# An antibody Fv against a GIY-YIG domain-containing protein

The starting design is an antibody Fv that sits across strands, a helix and a loop of its target, a GIY-YIG domain-containing protein from Paenibacillus.

Target sequence: MEKSKRKELAYNYAHSHRPMGVYRIVNTRNDKAFVGSSLNLDGVWNKHKFMLDIGNHDNKALQADWKEYGEKAFVFEILEQIKPEEDFVAEVSELAKYRKLLPDMENKWLEQLSPYGDRGYLKKK

Starting design: VH: EVTLKESGPALVKPTQTLTLTCTFSGFSLGTGPMDVGWIRQPPGKALEWLANIDHLDQKYYNPSLKNRLTISKDTSKNQVVLTMTNMDPVDTATYYCARVHVGRFDVWGQGTMVTVSS VL: DIQMTQSPSSLSASVGDRVTITCLASEDISYGLAWYQQKPGKAPKLLIYAADTLQSGVPSRFSGSGSGTDYTLTISSLQPEDFATYYCQQYDSSSTTFGGGTKVEIK

Computed backbone of the complex, before any changes:
Amino acid sequence: MEKSKRKELAYNYAHSHRPMGVYRIVNTRNDKAFVGSSLNLDGVWNKHKFMLDIGNHDNKALQADWKEYGEKAFVFEILEQIKPEEDFVAEVSELAKYRKLLPDMENKWLEQLSPYGDRGYLKKK
Amino acid sequence: EVTLKESGPALVKPTQTLTLTCTFSGFSLGTGPMDVGWIRQPPGKALEWLANIDHLDQKYYNPSLKNRLTISKDTSKNQVVLTMTNMDPVDTATYYCARVHVGRFDVWGQGTMVTVSS
Amino acid sequence: DIQMTQSPSSLSASVGDRVTITCLASEDISYGLAWYQQKPGKAPKLLIYAADTLQSGVPSRFSGSGSGTDYTLTISSLQPEDFATYYCQQYDSSSTTFGGGTKVEIK
Repeated sequence: MEKSKRKELAYNYAHSHRPMGVYRIVNTRNDKAFVGSSLNLDGVWNKHKFMLDIGNHDNKALQADWKEYGEKAFVFEILEQIKPEEDFVAEVSELAKYRKLLPDMENKWLEQLSPYGDRGYLKKK
Repeated sequence: EVTLKESGPALVKPTQTLTLTCTFSGFSLGTGPMDVGWIRQPPGKALEWLANIDHLDQKYYNPSLKNRLTISKDTSKNQVVLTMTNMDPVDTATYYCARVHVGRFDVWGQGTMVTVSS
Repeated sequence: DIQMTQSPSSLSASVGDRVTITCLASEDISYGLAWYQQKPGKAPKLLIYAADTLQSGVPSRFSGSGSGTDYTLTISSLQPEDFATYYCQQYDSSSTTFGGGTKVEIK
């Protein structure tokens, strides 16, 4: 009973659509932003929070403000979603076509938001 | 520079539906997502929040008015539209649209006065 | 809904006075508070957000403080152009609310 219920729940999750796109993390105390993109918007925020909580985040400025202001000061916002075709299933082979779209979408938002210096946590390349 | 301007009728009869349009411009590098809210102010009285719509088309309404309000975007015209049904003389107010930035209203339109009377 | 109680409803003060205005939230709003100034016949203007952060272009005589449920706007030295009505706003919830306003009269 428990094992078949777990298998059913896992099946239903694997066949759901997963949002993909561009997001930002905003420090509500100073308006600084971090902008990124992900093939799995549902999971990317938890991944950031985990790395920030253990002190091992790659972005040092964001890590420092996370320590100073705490998690409650930050909000996660989706900037833009890719709307996949109706028959899309979130498998590795299907994700490859959307992986190519994300850099251009992210760059559009980087240009619009300019999350550098006093405005955010990113460095210009 | 982001600017917002309200438009709509100056006079509405009781029971009629009010439709207000917020036209915005000034999308530039660094302005962020365009989220818009509506706030009203009866003459001599306090500000009252009505509704917000975000850049993902999520809609938020004042719970005391939610059955009378509809907010929507017309992205082809850079417009946000507010509809308020069953207008009454107590709804006489100046109506503002404003840009929402992380919950606060950081840029406001000039406001439009709407009088509800026979 | 989070209720915002603003006090006083009005006050009179002289140029140069220190003025304080208080907002009390019905529950913890975790610095999700903004202050607005509105002059007669004009739209409101954002002064302070996140309880204590000064909006760009706002004079430094304005400051905000507080935490939890209790928040304060201070004008350290009142100027003639500060004659206005002031509003607080909580935006901790998606159902944002304004305080009732404080009218500041220069005397």

All structures and binding changes here are computed, not measured. Binder residues are marked VH or VL, and numbering is sequential along each chain.

VH P33 rests on target L79 and W109, VH H55 and L56 meet the strand at target I78, and the backbones of VH G30 and G32 hydrogen-bond to target Q112. In the target's loop, D31 forms a salt bridge with VH R104 and hydrogen bonds with VH H101 and VL Y49. VL Y31, A50, D52 and T53 surround target R29.

Each round edits the incumbent, the best design so far.

## CDR-H1 and the target's R29–D31 loop

Round 1. Should I expect VH P33→V + VL T53→V to boost binding?

Prediction: No, expect a decline. The proline lies against target L79 and W109, and the threonine hydrogen-bonds to the backbone of target R29. Valine has neither proline's rigid ring nor threonine's hydroxyl, so either loss could matter, but the variant has no reliable placement to inspect.

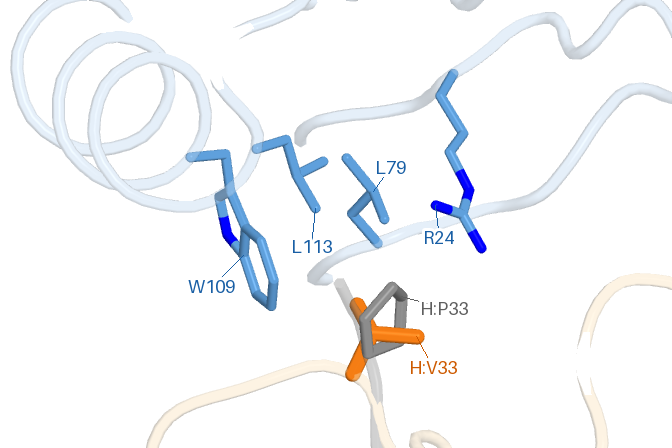
VH P33→V is shown near target R24, L79, W109 and L113, with the old side chain gray, the new one orange and the target blue. Throughout, dashed lines are the polar contacts of just the one model drawn; the discussion ignores those that don't recur across predictions.

Round 2. Can you tell me if VH G30→A + VH V102→I + VL G32→A compromises binding?

Prediction: It doesn't; modelled binding strengthens, and all three edits carry forward. VH I102 brushes target E77 as well as the R24, V26 and T28 that valine grazes. VH A30 loses glycine's backbone hydrogen bond to target Q112, and VL position 32 has no lasting contact either way. Extra nonpolar bulk or stiffer loops may help, but the contacts do not clearly explain the gain.

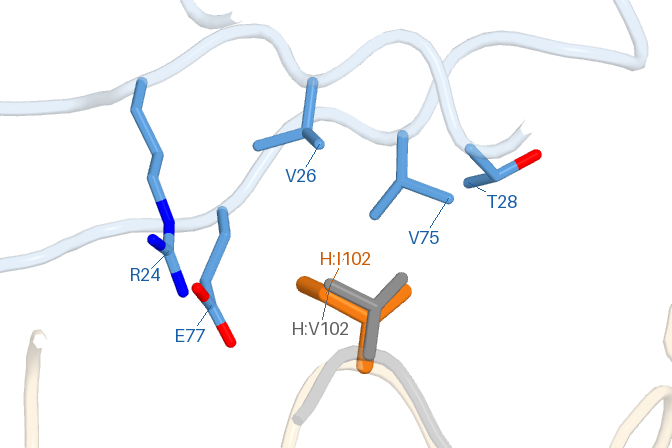
VH V102→I is shown with target R24, V26, T28, V75 and E77.

Round 3. How would you rate VH D35→Y + VL Y49→D + VL T53→Y for binding?

Prediction: Very harmful, most likely. The variant cannot be placed with confidence. Removing VH D35 might ease repulsion from target E77, but VL D49 replaces a hydrogen-bonding partner of target D31 with a like charge. Tyrosine may also be too large for VL T53's place beside target R29.

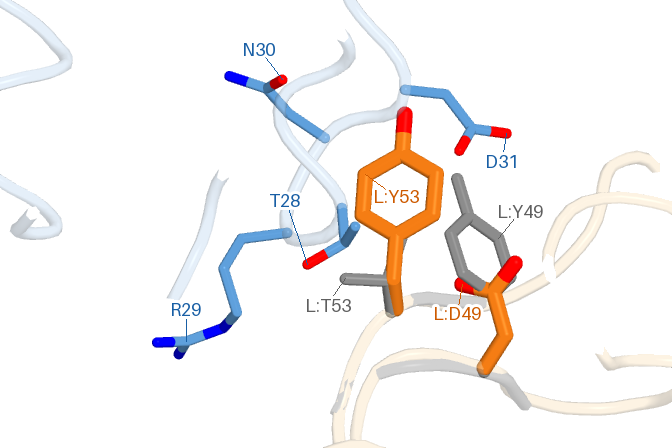
VL Y49→D + VL T53→Y is laid onto the incumbent's pose beside target T28, R29, N30 and D31.

Round 4. Could you help me understand how VH R104→K + VL S30→R + VL Y49→P affects recognition of the target?

Prediction: Recognition suffers badly, and the new contacts are uncertain. VH R104 and VL Y49 both hold target D31, while VL S30 has no regular partner. Lysine keeps arginine's charge without its forked hydrogen-bonding group, and proline lacks tyrosine's aromatic ring and hydroxyl, so the grip on that aspartate plausibly loosens.

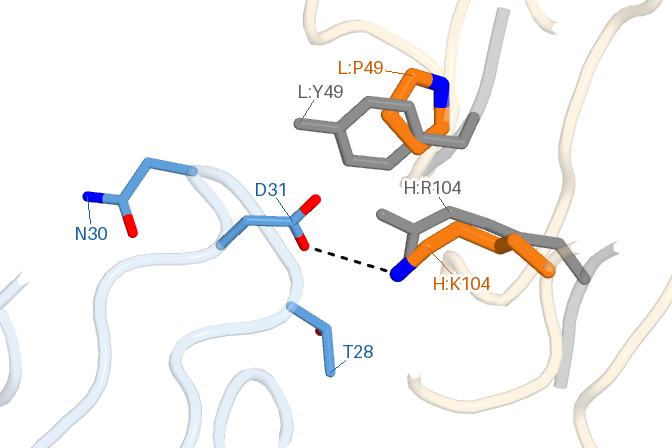
VL Y49→P + VH R104→K appears with target T28, N30 and D31.

Round 5. Would ordering VH L56→F + VL Y31→G give me a better binder than I have now?

Prediction: No, expect a much worse binder. The leucine sits against target I78 and the tyrosine against target R29, whereas the variant finds no dependable fit. Glycine leaves no side chain to cover the arginine, and phenylalanine may fit awkwardly against the strand.

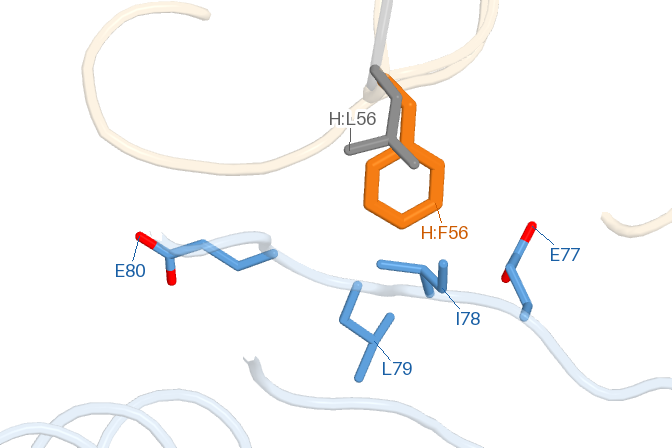
VH L56→F is overlaid on the incumbent's pose near target E77, I78, L79 and E80.

Round 6. Is VH A30→L + VH G32→E + VL Y49→T worse at binding than the incumbent?

Prediction: Yes, it is computed to be far worse, with its position unresolved. In the incumbent, VH A30 grazes target Q112 and R119, and the VH G32 backbone bonds to that glutamine. Larger side chains may crowd this close approach, while threonine is probably too short to replace VL Y49 at target D31.

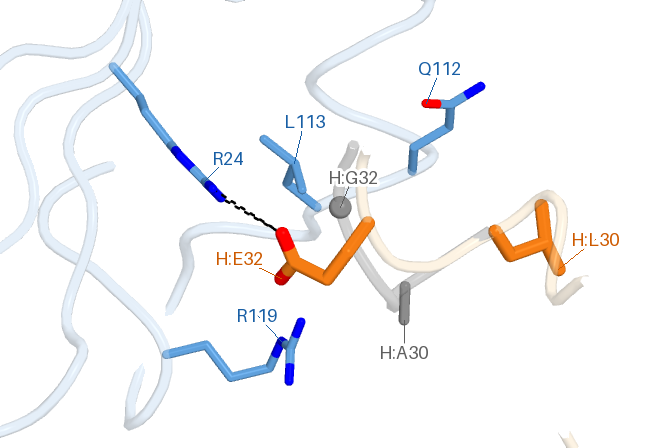
VH G32→E + VH A30→L is shown with target R24, Q112, L113 and R119.

Round 7. Should I expect VH D106→A + VL T53→N to boost binding?

Prediction: Yes, a boost is likely, and both edits carry forward. VL N53 keeps threonine's hydrogen bond to the backbone of target R29, and VH position 106 has no consistent target contact before or after. These contacts leave the gain unexplained, though the amide may bond at a better angle, or losing the aspartate may reshape CDR-H3.

Elsewhere in the new incumbent, VH I102 settles against target V26 and V75, the VH A30 backbone bonds to target R119, and VL S30 reaches target K72.

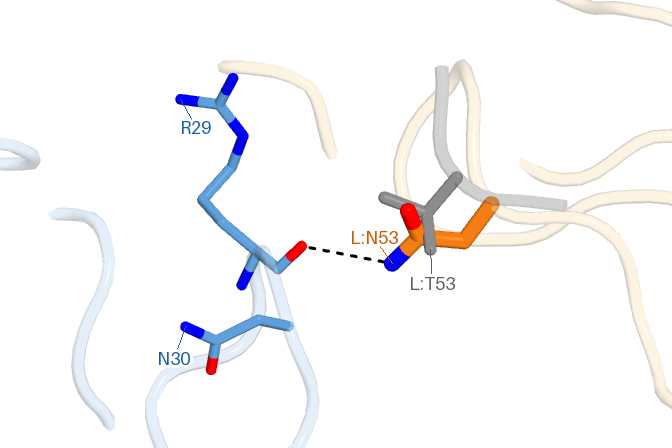
VL T53→N appears beside target R29 and N30.

## The target's strands and CDR-L1

Round 8. Can you tell me if VH I102→N + VL Y31→I + VL D92→N compromises binding?

Prediction: Yes, modelled binding is severely compromised, and no trustworthy arrangement emerges. Asparagine brings a polar amide to the position covering target V26 and V75, probably a poor match. Isoleucine lacks the flat face that VL Y31 offers target R29. VL D92 has no stable contact to lose.

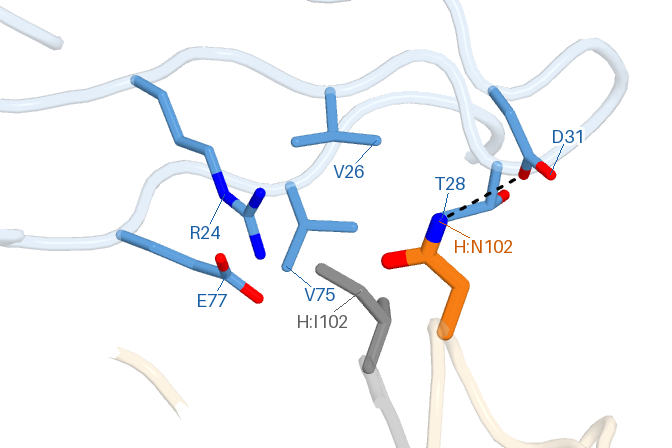
VH I102→N is shown among target R24, V26, T28, D31, V75 and E77.

Round 9. How does VH T31→R + VL S30→P + VL Y31→V rate as a change to binding?

Prediction: Very harmful, most likely. The backbone hydrogen bond from VH T31 to target R24 disappears, and the new arginine only skims target Q112 and L113. VL P30 gives up serine's hydrogen bond and packing with target K72. VL V31 still leans on target R29, so the lost bonds are a plausible cause, though the smaller side chain may contribute.

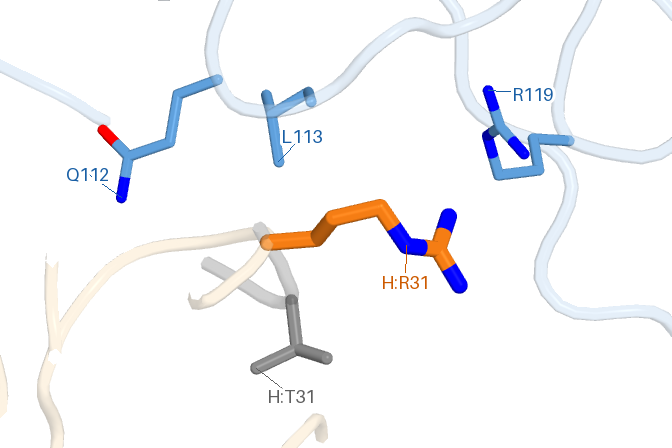
VH T31→R appears with target Q112, L113 and R119.

Round 10. What does VH P33→M + VL D92→E do to recognition of the target?

Prediction: Recognition suffers. Methionine keeps proline's contacts with target L79 and W109 and adds target R24, while VL A50 gains packing against target R29. VL position 92 still has no steady partner. The added contacts do not explain a decline; perhaps proline matters for shaping CDR-H1.

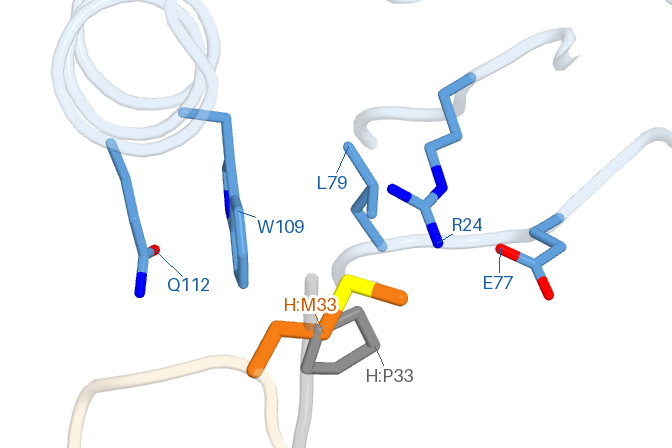
VH P33→M is shown with target R24, E77, L79, W109 and Q112.

Round 11. Would ordering VH P33→N + VH I102→T + VH R104→L give me a better binder?

Prediction: No, expect a far worse one, with no clear way of sitting on the target. Polar side chains replace those covering target L79 and W109 and target V26 and V75, while leucine cannot form arginine's salt bridge with target D31. Any of these mismatches could contribute.

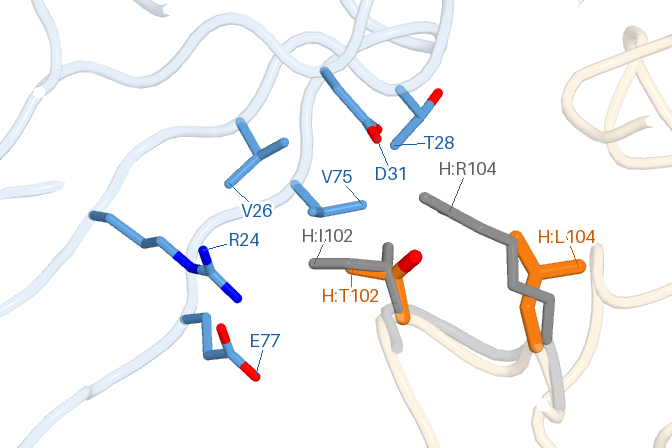
VH I102→T + VH R104→L is laid onto the incumbent's pose near target V26, D31, V75 and E77.

Round 12. Is VH I102→D + VL S30→I worse at binding than the incumbent?

Prediction: Yes, it is expected to be much worse, and its geometry is uncertain. Aspartate would put a charge where isoleucine covers target V26 and V75, near the negative target E77. VL I30 also lacks serine's hydroxyl for bonding to target K72.

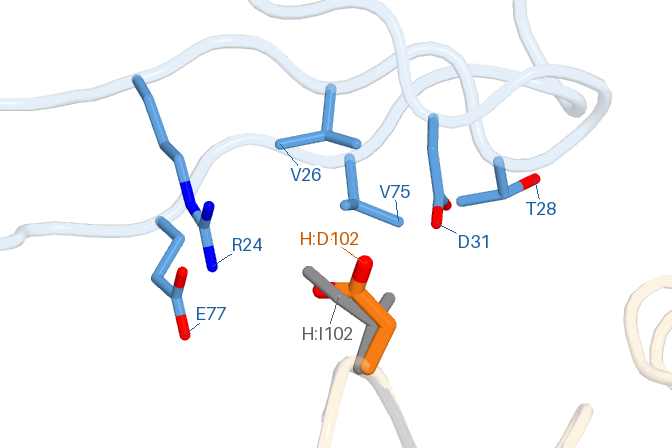
VH I102→D is overlaid on the incumbent's pose with target R24, V26, V75 and E77.

## The target's charged loop and the W109 patch

Round 13. Should I expect VL Y31→R + VL Y49→M + VL N53→K to boost binding?

Prediction: No, expect a steep decline. VL R31 still lies against target R29 but brings like charges together. VL M49 touches target N30 and D31 without tyrosine's hydrogen bond, and VL K53 loses the bond to the target R29 backbone. VL A50 gains packing on that arginine, apparently too little to offset the repulsion and missing bonds.

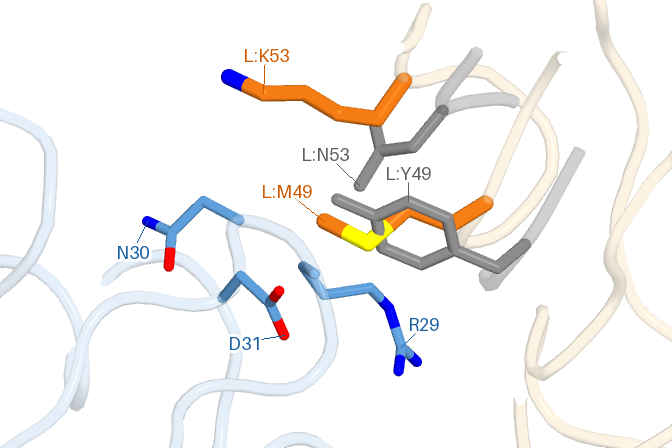
VL Y49→M + VL N53→K appears beside target R29, N30 and D31.

Round 14. Does VH A30→L + VH P33→E + VL A50→W compromise binding?

Prediction: Yes, computed binding falls sharply, and the new contacts cannot be established. Glutamate would bring charge to proline's nonpolar seat on target L79 and W109. The VH A30 backbone bonds to target R119 and VL A50 grazes target T28 and R29, so bulky replacements may crowd both sites.

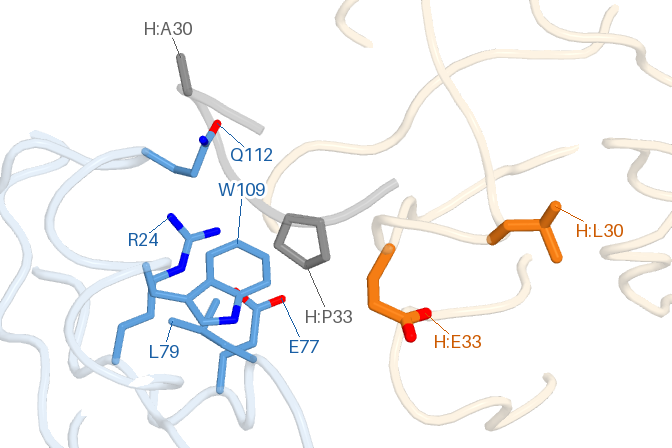
VH P33→E + VH A30→L is laid onto the incumbent's pose near target R24, E77, L79, W109 and Q112.

Round 15. How would you rate VH I102→T + VH R104→Q for binding?

Prediction: Very harmful, most likely, with no convincing placement. Threonine offers target V26 and V75 less nonpolar surface than isoleucine. Glutamine can hydrogen-bond but lacks arginine's charge for pairing with target D31. As in round 11, both positions change together, so their effects cannot be separated.

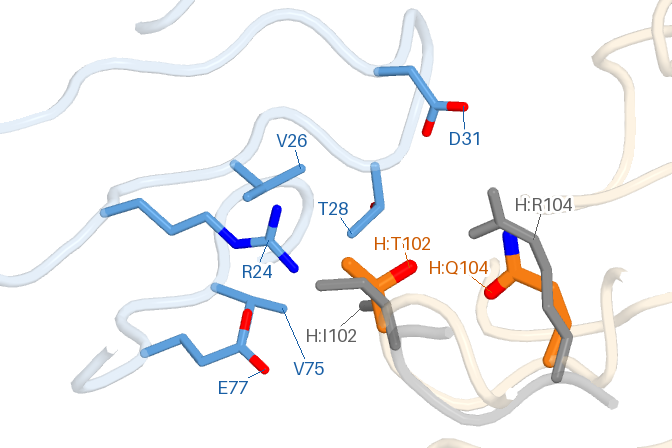
VH I102→T + VH R104→Q is shown with target V26, T28, D31 and V75.

Round 16. Could you help me understand the effect of VH L29→I + VL Y31→E on recognition?

Prediction: Recognition suffers greatly, and where the variant sits is unclear. Glutamate could in principle pair with target R29, but it gives up the ring that lies against that arginine. Isoleucine branches closer to the backbone than VH L29 and may disturb the fit against target W109 and Q112.

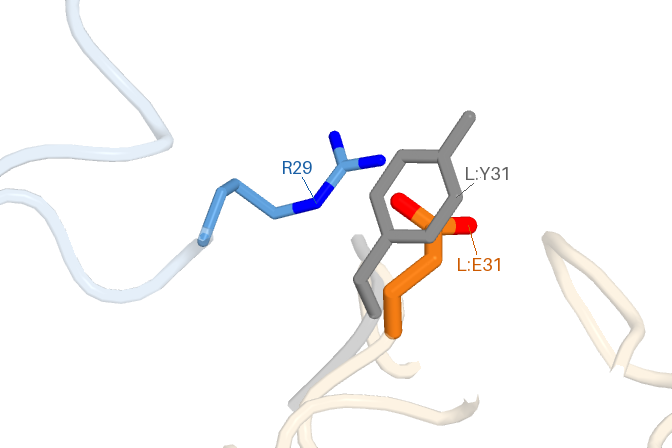
VL Y31→E appears beside target R29.

## The whole interface

The best design is the one from round 7, carrying VH G30→A + VH V102→I + VH D106→A + VL G32→A + VL T53→N. Its predicted binding is far better than the starting design's, and its interface is modelled with moderate confidence.

Final design: VH: EVTLKESGPALVKPTQTLTLTCTFSGFSLATGPMDVGWIRQPPGKALEWLANIDHLDQKYYNPSLKNRLTISKDTSKNQVVLTMTNMDPVDTATYYCARVHIGRFAVWGQGTMVTVSS VL: DIQMTQSPSSLSASVGDRVTITCLASEDISYALAWYQQKPGKAPKLLIYAADNLQSGVPSRFSGSGSGTDYTLTISSLQPEDFATYYCQQYDSSSTTFGGGTKVEIK

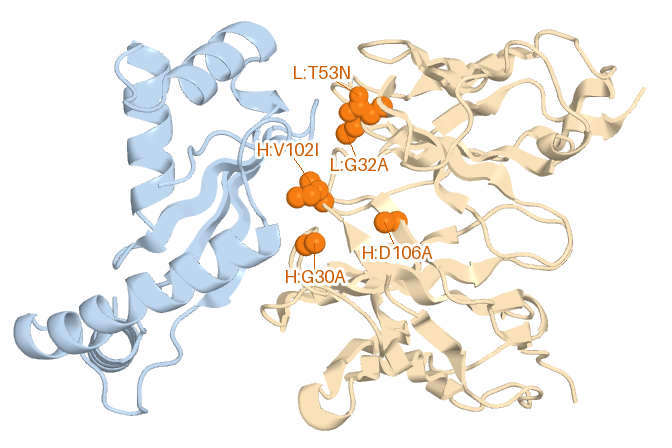
The final complex shows the target in pale blue and the binder in pale orange, with side chains that differ from the start as orange spheres.

What does this target want from a binder? Every round combines edits, so preferences at single positions are inferences.

On the strands and helix, the predictions favor nonpolar side chains: VH P33 on target L79 and W109, VH L29 on target W109, VH L56 on target I78, and VH I102 on target V26 and V75. VH H55 adds hydrogen bonds to the strand's backbone, though no round tests it. Small residues at VH 30 to 32 appear to suit CDR-H1, whose backbone bonds to target R24 and R119.

At the target's loop, the predictions favor VH R104 and VL Y49 holding target D31, the aromatic VL Y31 against target R29, and a compact, neutral hydrogen-bonding residue such as asparagine at VL 53. Nearby, VL S30 supplies a small polar partner for target K72.

The predictions disfavor designs with polar or charged residues at VH 102, substitutes for VH P33, VH R104 or either of those VL tyrosines, bulk at VH 30, or positive charge beside target R29. Added contact alone does not ensure a predicted gain; the favored designs make modest changes and keep the main packing and charge pairing in place.